Engineer: The target is aspartyl-tRNA synthetase from Paracoccaceae, possibly just one domain: MPRYVSLKGKEGNARRGPGLTHRIDWVFVRAGMPLRITGEYEHWRRIEDAEGAGGWVHFALLSGVRSAQVVVDLAEFHDRPEDDSVVSFKAEKDVIGWIQECAPDWCRLSIDGEKGWVRKTALWGVDPGEIVE

The starting antibody Fv, numbered sequentially along each chain, is: VH: DVQLQESGPSLVKPSQTLSLTCSVTGDSITNDDYSWIRKFPGNRLEYMGFVTFSGKPYYNPSLKSRISITRDTSKNQYYLDLNSVTTEDTATYYCANVQDFYWGQGTLVTVSA VL: DIVLTQSPATLSVTPGNSVSLSCRASQSVEKFFHWYQQKSHESPRLLIKYATERASGIPSRFSGSGSGTDFTLSINSVETEDFGMYFCQQFASSPLTFGGGTKLEIK

Computed backbone of the complex, before any changes:
Amino acid sequence: MPRYVSLKGKEGNARRGPGLTHRIDWVFVRAGMPLRITGEYEHWRRIEDAEGAGGWVHFALLSGVRSAQVVVDLAEFHDRPEDDSVVSFKAEKDVIGWIQECAPDWCRLSIDGEKGWVRKTALWGVDPGEIVE
Amino acid sequence: DVQLQESGPSLVKPSQTLSLTCSVTGDSITNDDYSWIRKFPGNRLEYMGFVTFSGKPYYNPSLKSRISITRDTSKNQYYLDLNSVTTEDTATYYCANVQDFYWGQGTLVTVSA
Amino acid sequence: DIVLTQSPATLSVTPGNSVSLSCRASQSVEKFFHWYQQKSHESPRLLIKYATERASGIPSRFSGSGSGTDFTLSINSVETEDFGMYFCQQFASSPLTFGGGTKLEIK
């Protein structure tokens, strides 16, 4: 059941239950943010973000395209998935990047068109050991 | 770039089961919800049901006791079974994904003695 | 079930003129709403997604507006290739439903 998706548009209503008649608890406002699906009912999905905030959203607000969020204060992105490789750029906490591929311990993300390898320990949006091609 | 294609018989006799296959290419059927839709001769469209990305089916109540939607993730296919058909089930049947609403080409099924 | 009522049932237009097609929902569907075009002997083609966003490859003469219960598809400067059927669809609530269609035909 649990799998990662991204927020498709600029915002999405998170509700207490699976339907338009359920109270909106908050609005996700970060386009492309990674979310984890934890439940389903018809075309509704229960999701949670990196901070554990959750609710029910319509699946049309979600995309199967994978993203990840930086969860350390400053993440270093390398030209190769190796600690001693060249740091190409850095990104601050909460920056969202599009997953290009993931090896067991590293992911390559695209952030504003720049690509680089980062340790999964600096990310939320991918499981340990998960291969993403 | 998801592509969907319906296959199955074009002629079914009354009281039999109508069975169709949707073959999906370009993405895994576990990445979306997948549906069956039919268009009657008078251009009326009916949403028959869907199977979720986890494999749970949901059906239009108008068809509830007659319809089954299943899938085979290893073949990347999902299926429609409609039991006890009558001539009123004559329609063009489409498969479609739900997230992007790409439709197959459609297959005309005629129910006739 | 959420009922979608399309009007008019038939709309005759001279190519080059502009038209608007209406779809009204019996209860709010917010923006969980699509417009489709279906030409003879073809599959439905997604035109406008989420009430207002043109689908990939759709000419700019097509536009959608509305949210909640009242939706409009506009076609500026209708071309001969635009004649055919137009359907609205809601996907906010099960069962998903379609409108009865508007036939766009040459005047």
């Amino acid at each position: 059941m649990p799998r990662y998706v991204s927020l498709k548009g600029k915002e999405g209503n998170a509700r207490r239950g699976p339907g338009l008649t359920h109270r909106i608890d908050w609005v996700f406002v970060r386009a492309g943010m990674p979310l984890r699906i934890t439940g389903e009912y018809e075309h509704w999905r229960r999701i949670e973000d990196a901070e554990g905030a959750g609710g029910w959203v319509h699946f049309a607000l979600l995309s199967g395209v994978r993203s990840a969020q930086v969860v350390v204060d400053l993440a270093e992105f390398h030209d190769r998935p190796e600690d001693d490789s060249v740091v190409s750029f850095k990104a601050e906490k909460d920056v969202i990047g599009w997953i290009q591929e993931c090896a067991p311990d590293w992911c390559r993300l695209s952030i504003d068109g720049e690509k680089g390898w980062v340790r999964k320990t600096a990310l939320w949006g991918v499981d340990p050991g998960e291969i993403v091609e | 770039d998801v592509q969907l294609q319906e296959s199955g018989p074009s002629l079914v006799k009354p009281s039999q089961t109508l069975s169709l296959t949707c073959s999906v290419t370009g993405d895994s059927i576990t990445n979306d919800d997948y549906s069956w839709i039919r268009k009657f001769p008078g251009n009326r469209l009916e949403y028959m049901g869907f199977v979720t990305f986890s494999g749970k089916p949901y059906y239009n109540p108008s068809l509830k006791s007659r319809i089954s939607i299943t899938r085979d993730t290893s073949k990347n296919q999902y299926y429609l079974d409609l039991n006890s058909v009558t001539t009123e089930d004559t329609a063009t049947y489409y498969c479609a994904n739900v997230q992007d609403f790409y439709w197959g080409q459609g297959t005309l099924v005629t129910v006739s003695a | 079930d959420i009922v979608l009522t399309q009007s008019p049932a038939t709309l005759s237009v001279t190519p080059g003129n502009s038209v608007s097609l209406s779809c009204r929902a019996s209860q709010s569907v917010e923006k969980f709403f699509h417009w489709y075009q279906q030409k003879s002997h073809e599959s439905p083609r997604l035109l406008i997604k989420y009430a207002t966003e043109r689908a990939s490859g759709i000419p700019s003469r097509f536009s959608g507006s509305g949210s909640g219960t009242d939706f409009t598809l506009s076609i500026n400067s209708v071309e001969t290739e635009d004649f055919g059927m137009y359907f609205c669809q809601q996907f906010a609530s099960s069962p998903l439903t379609f409108g009865g269609g508007t036939k766009l035909e040459i005047k």

Analyst: Every structure and effect here is a computed prediction, with no laboratory measurement behind it.

Engineer: What about light phenylalanine 32 to leucine and light leucine 96 to glutamine?

Analyst: Light Phe32 rests against the target's Leu20, His58 and Leu61, and light Leu96 against its His43. The expected effect is neutral, so the starting design stays. Leucine trades Leu20 for the target's Trp44, and glutamine hydrogen-bonds to His43, perhaps balancing what is lost.

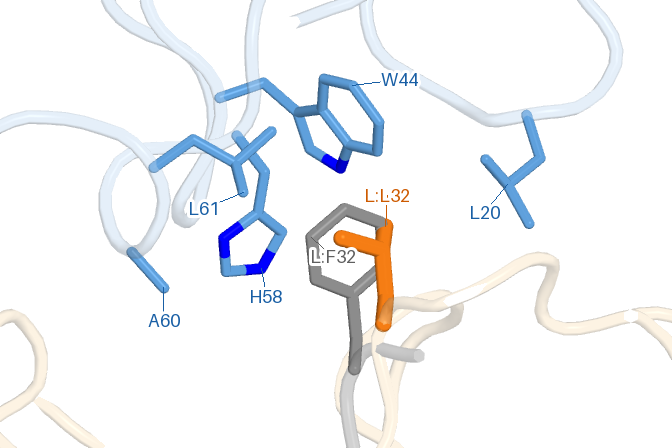
Light phenylalanine 32 to leucine near target Leu20, Trp44, His58 and Leu61, with the old side chain gray, the new orange and the target blue. Dashes in these pictures mark polar contacts in a single prediction; a bond that most other predictions lack is treated as absent in the text.

Engineer: And heavy tyrosine 58 to proline with light phenylalanine 32 to tyrosine?

Analyst: Heavy Tyr58 lies against the target's Glu42 and hydrogen-bonds to its backbone. This pair is expected to hurt. Proline, short and unable to donate that bond, makes no lasting contact, while light Tyr32 loses the target's Leu61.

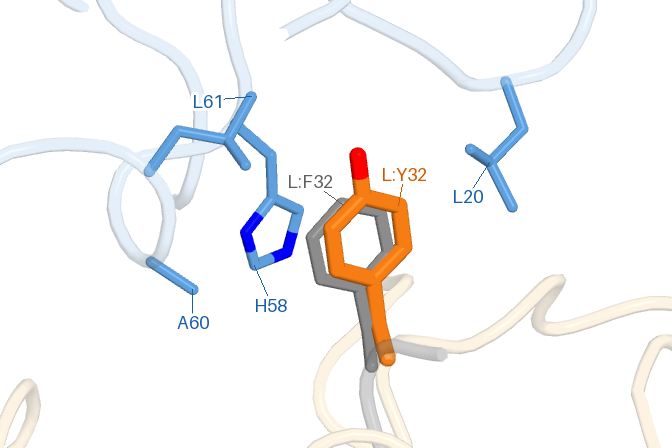
Light phenylalanine 32 to tyrosine near target Leu20, His58 and Leu61.

Engineer: Heavy phenylalanine 53 to leucine and heavy serine 54 to lysine?

Analyst: The ring touches the target's Met1, Arg3, Ile37 and Arg45; the serine hydrogen-bonds to its Glu40. These mutations are expected to hurt. No reliable binding arrangement emerges, so lost ring packing is only a possible explanation.

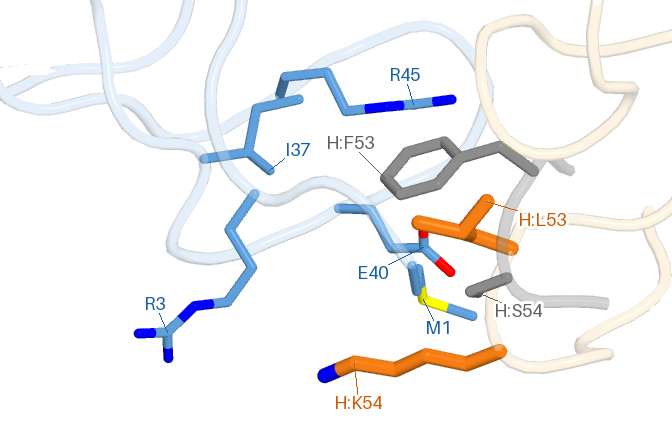
Heavy phenylalanine 53 to leucine and serine 54 to lysine near target Arg3, Ile37, Glu40 and Arg45.

Engineer: Suppose we combine heavy threonine 52 to phenylalanine, heavy phenylalanine 53 to tyrosine and light phenylalanine 91 to tyrosine?

Analyst: Heavy Thr52 hydrogen-bonds to the target's Glu40. Light Phe91 contacts its His58 and Ala60, with a backbone bond to His58. Together, these are expected to hurt badly. Placement becomes uncertain; added bulk may crowd the interface.

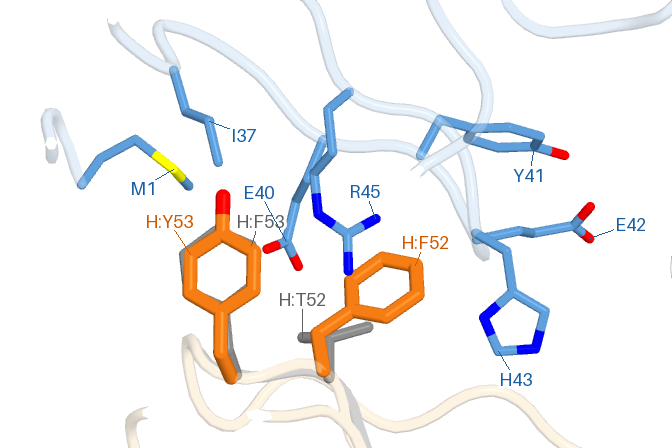
Heavy threonine 52 to phenylalanine and phenylalanine 53 to tyrosine, overlaid on the earlier pose near target Ile37, Glu40 and Arg45.

Engineer: How about heavy tyrosine 58 to proline, light tyrosine 50 to histidine and light phenylalanine 91 to valine?

Analyst: Light Tyr50 hydrogen-bonds to the target's Lys8 and Ala60 backbone. The variant is expected to hurt severely. It finds no dependable fit, plausibly because three large rings are replaced at once.

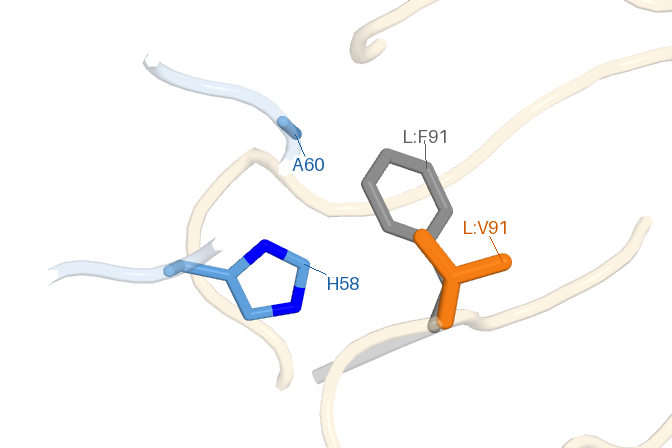
Light phenylalanine 91 to valine near target His58 and Ala60.

Engineer: Heavy phenylalanine 50 to leucine, tyrosine 58 to arginine and valine 98 to lysine?

Analyst: Heavy Phe50 meets the target's Glu42 and His43; heavy Val98 meets its His43 and Phe59. Expect this to hurt greatly. The arrangement is unresolved, though burying lysine's charge among rings could be costly.

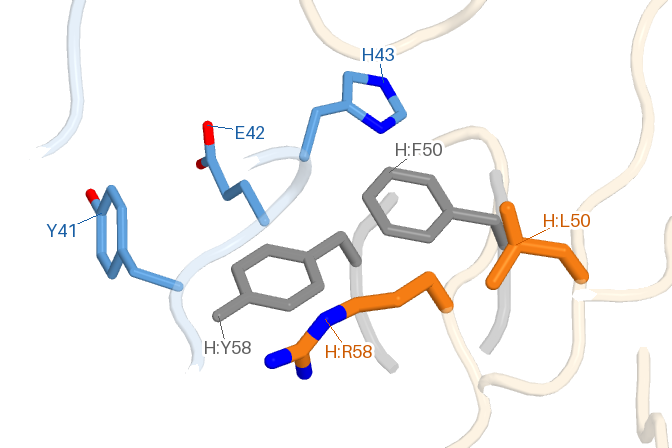
Heavy tyrosine 58 to arginine and phenylalanine 50 to leucine near target Tyr41, Glu42 and His43.

Engineer: What of heavy phenylalanine 50 to histidine, light phenylalanine 32 to serine and light alanine 92 to serine?

Analyst: Light Ala92, like light Phe32, touches the target's Leu20. This set is expected to hurt sharply. No trustworthy complex results, perhaps because three nonpolar contacts turn polar.

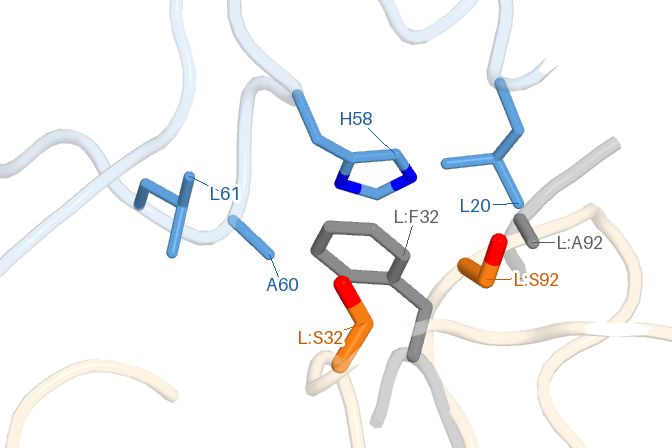
Light phenylalanine 32 to serine and alanine 92 to serine near target Leu20, His58 and Leu61.

Engineer: Heavy asparagine 31 to proline, heavy phenylalanine 53 to leucine and light phenylalanine 32 to glutamine?

Analyst: Heavy Asn31 only grazes the target's Arg3, whereas both rings have several partners. The combination is expected to hurt badly. Its position is unclear; lost packing or a proline-constrained loop could be responsible.

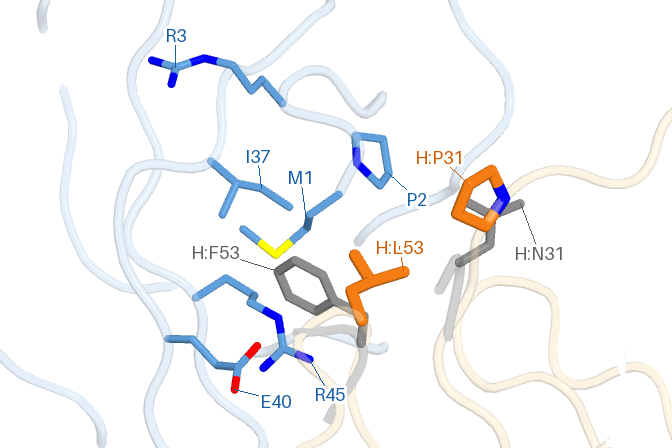
Heavy phenylalanine 53 to leucine and asparagine 31 to proline near target Met1, Arg3 and Ile37.

Engineer: And heavy lysine 56 to asparagine with heavy glutamine 99 to lysine?

Analyst: Heavy Lys56 brushes the target's Glu40. Heavy Gln99 touches its Phe59 and hydrogen-bonds to its Leu62 backbone. The pair is expected to help, becoming the best design so far. Lysine preserves both contacts and asparagine bonds to Glu40, possibly outweighing the light chain's lost contacts with target Ala60.

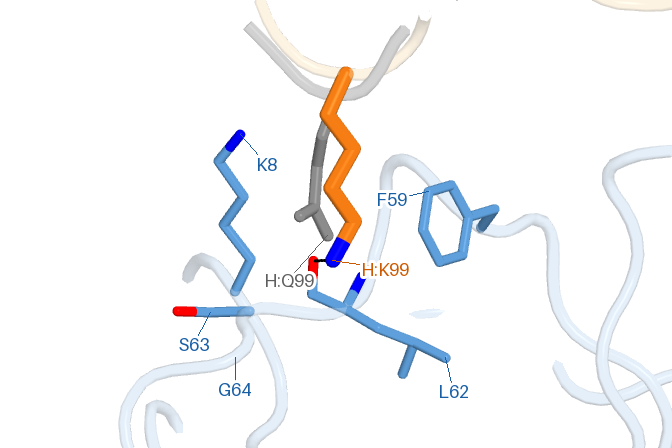
Heavy glutamine 99 to lysine near target Lys8, Phe59 and Leu62.

Engineer: From there, heavy aspartate 33 to histidine, serine 54 to glutamine and tyrosine 58 to aspartate?

Analyst: Heavy Asp33 forms a salt bridge with the target's Arg45, bonds to its His43 and touches its Phe59. These are expected to hurt severely. The fit is uncertain, but losing the bridge and putting an acid near target Glu42 could both contribute.

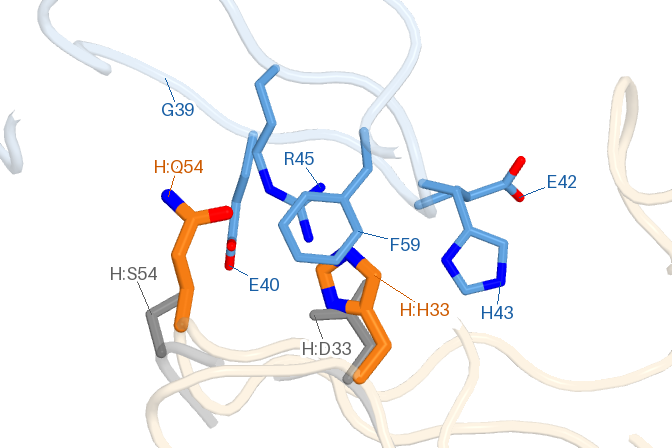
Heavy aspartate 33 to histidine and serine 54 to glutamine, overlaid on the earlier pose near target Glu40, His43 and Arg45.

Engineer: Heavy phenylalanine 50 to leucine, light phenylalanine 32 to tyrosine and light phenylalanine 91 to leucine?

Analyst: Between them, these rings cover the target's Leu20, Glu42, His43, His58, Ala60 and Leu61. Replacing them is expected to hurt. Heavy Leu50 hardly reaches His43, light Tyr32 loses Ala60 and Leu61, and light Leu91 keeps only its backbone bond to His58, suggesting looser packing.

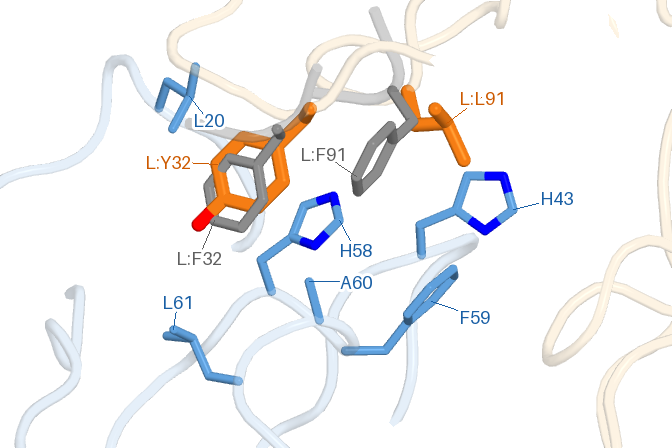
Light phenylalanine 32 to tyrosine and phenylalanine 91 to leucine near target Leu20, His58, Ala60 and Leu61.

Engineer: What about heavy phenylalanine 101 to glycine and light leucine 96 to phenylalanine?

Analyst: Heavy Phe101 has no consistent partner, and light Leu96 touches target His43. This is expected to help, and both mutations carry forward. Light Phe96 spans the target's His43 and Phe59, while neighbouring contacts rearrange. The larger ring may fill that space better, though the glycine, still out of contact, could act indirectly.

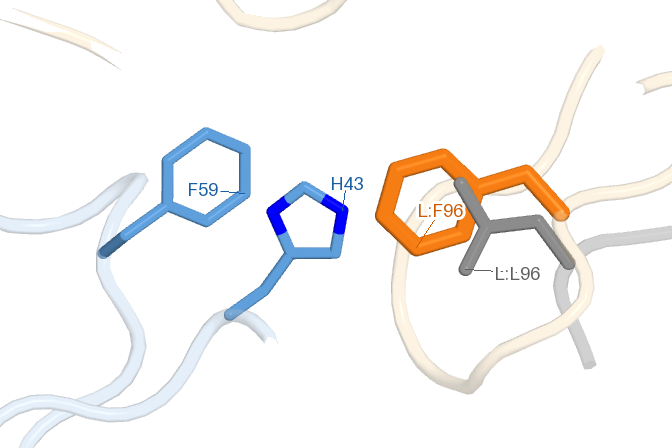
Light leucine 96 to phenylalanine near target His43 and Phe59.

Engineer: Heavy aspartate 32 to tryptophan with light glutamate 30 to aspartate?

Analyst: Heavy Asp32 skims the target's Phe59; light Glu30 pairs with its Arg15 and touches its Leu20. The mutations are expected to hurt. Tryptophan reaches target Lys8, but the salt bridge to Arg15 disappears, probably because aspartate is shorter.

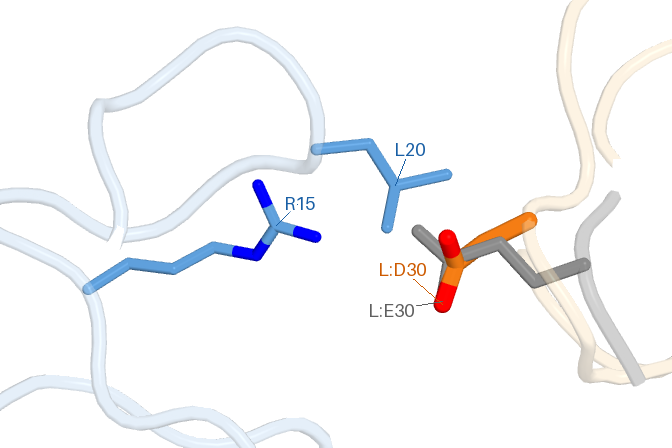
Light glutamate 30 to aspartate near target Arg15 and Leu20.

Engineer: Heavy phenylalanine 53 to arginine, heavy tyrosine 58 to methionine and light phenylalanine 32 to serine?

Analyst: All three rings make contact, heavy Phe53 with the target's Arg3, Ile37 and Arg45. The variant is expected to hurt greatly. No convincing arrangement appears; repulsion between arginines might compound the lost packing.

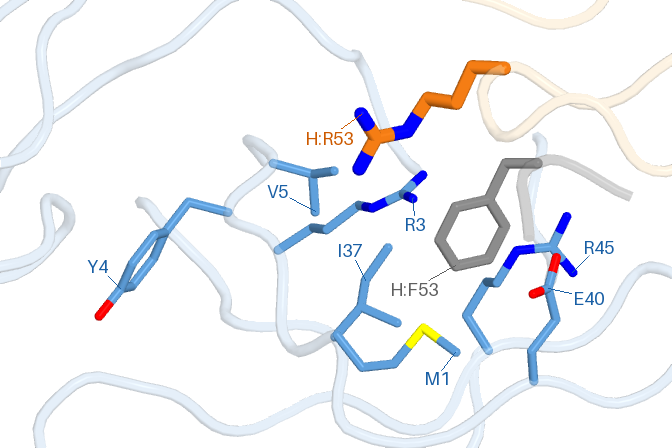
Heavy phenylalanine 53 to arginine near target Arg3, Ile37 and Arg45.

Engineer: And heavy asparagine 31 to histidine, light serine 28 to arginine and light serine 94 to glycine?

Analyst: Heavy Asn31 has no stable contact. Light Ser28 just reaches target Leu20, and light Ser94 target Glu42 and His43. The trio is expected to help, giving the best design so far. Histidine touches target Val65 and bonds backbone to backbone with target Gly64. Arginine lies against Leu20 and bonds to its backbone, while glycine's backbone bonds to His43. Together these seem to outweigh placing arginine near the like-charged target Arg15.

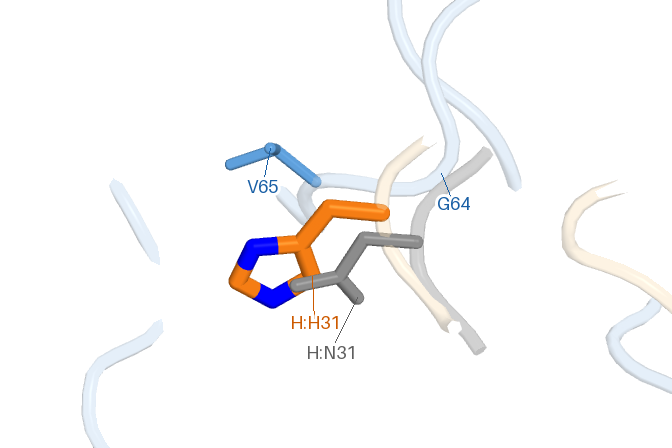
Heavy asparagine 31 to histidine near target Gly64 and Val65, with the old binder overlaid on the new pose.

Engineer: Heavy asparagine 56 to serine with light tyrosine 50 to arginine?

Analyst: Heavy Asn56 now only brushes target Glu40, and light Tyr50 bonds to the target's Ala60 backbone. This is expected to hurt. Serine remains marginal and arginine loses the bond, which heavy-chain gains at target Lys8 and Phe59 apparently cannot offset.

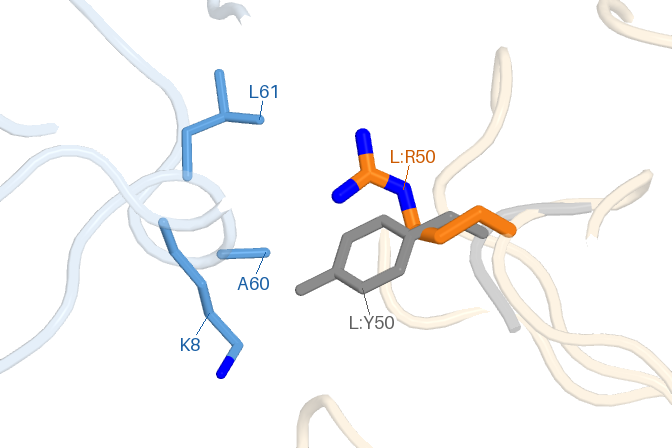
Light tyrosine 50 to arginine near target Lys8, Ala60 and Leu61.

Engineer: Which design is best overall?

Analyst: The one with heavy His31, Asn56, Lys99 and Gly101 and light Arg28, Gly94 and Phe96, predicted to bind far better than the start: VH: DVQLQESGPSLVKPSQTLSLTCSVTGDSITHDDYSWIRKFPGNRLEYMGFVTFSGNPYYNPSLKSRISITRDTSKNQYYLDLNSVTTEDTATYYCANVKDGYWGQGTLVTVSA VL: DIVLTQSPATLSVTPGNSVSLSCRASQRVEKFFHWYQQKSHESPRLLIKYATERASGIPSRFSGSGSGTDFTLSINSVETEDFGMYFCQQFASGPFTFGGGTKLEIK

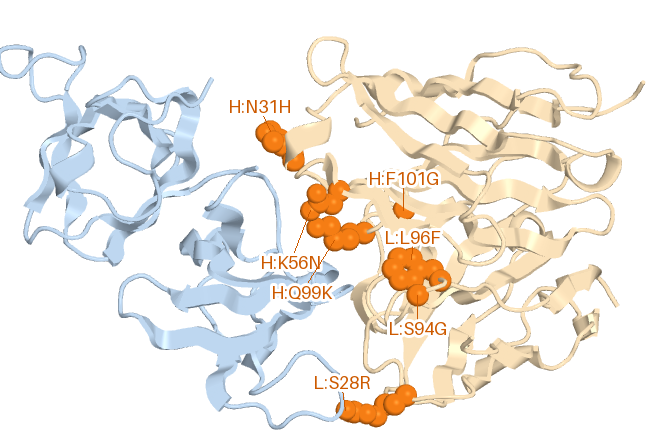
The whole final complex, target pale blue and binder pale orange, with side chains that differ from the start as orange spheres.

Engineer: What does this target want from a binder?

Analyst: The predictions favor aromatic packing: heavy Phe50 and light Phe96 on the target's His43 and Phe59, heavy Tyr58 on its Glu42, and light Phe32 and Phe91 along its His58 to Leu61 stretch, where light position 32 may also accept leucine. Heavy Phe53 ends up against target Val5, Ser63 and Gly64.

They also favor hydrogen bonds to the target's backbone, from heavy His31, Tyr58 and Lys99 and light Arg28 and Tyr50, with acids reaching its positive charges: light Glu30 to Arg15 and heavy Asp100 to Lys8. Mutations always came in groups, so individual contributions remain inferences. The predictions argue against replacing several contacting rings together, making the nonpolar contacts around target Leu20 polar, or shortening the acid that reaches target Arg15.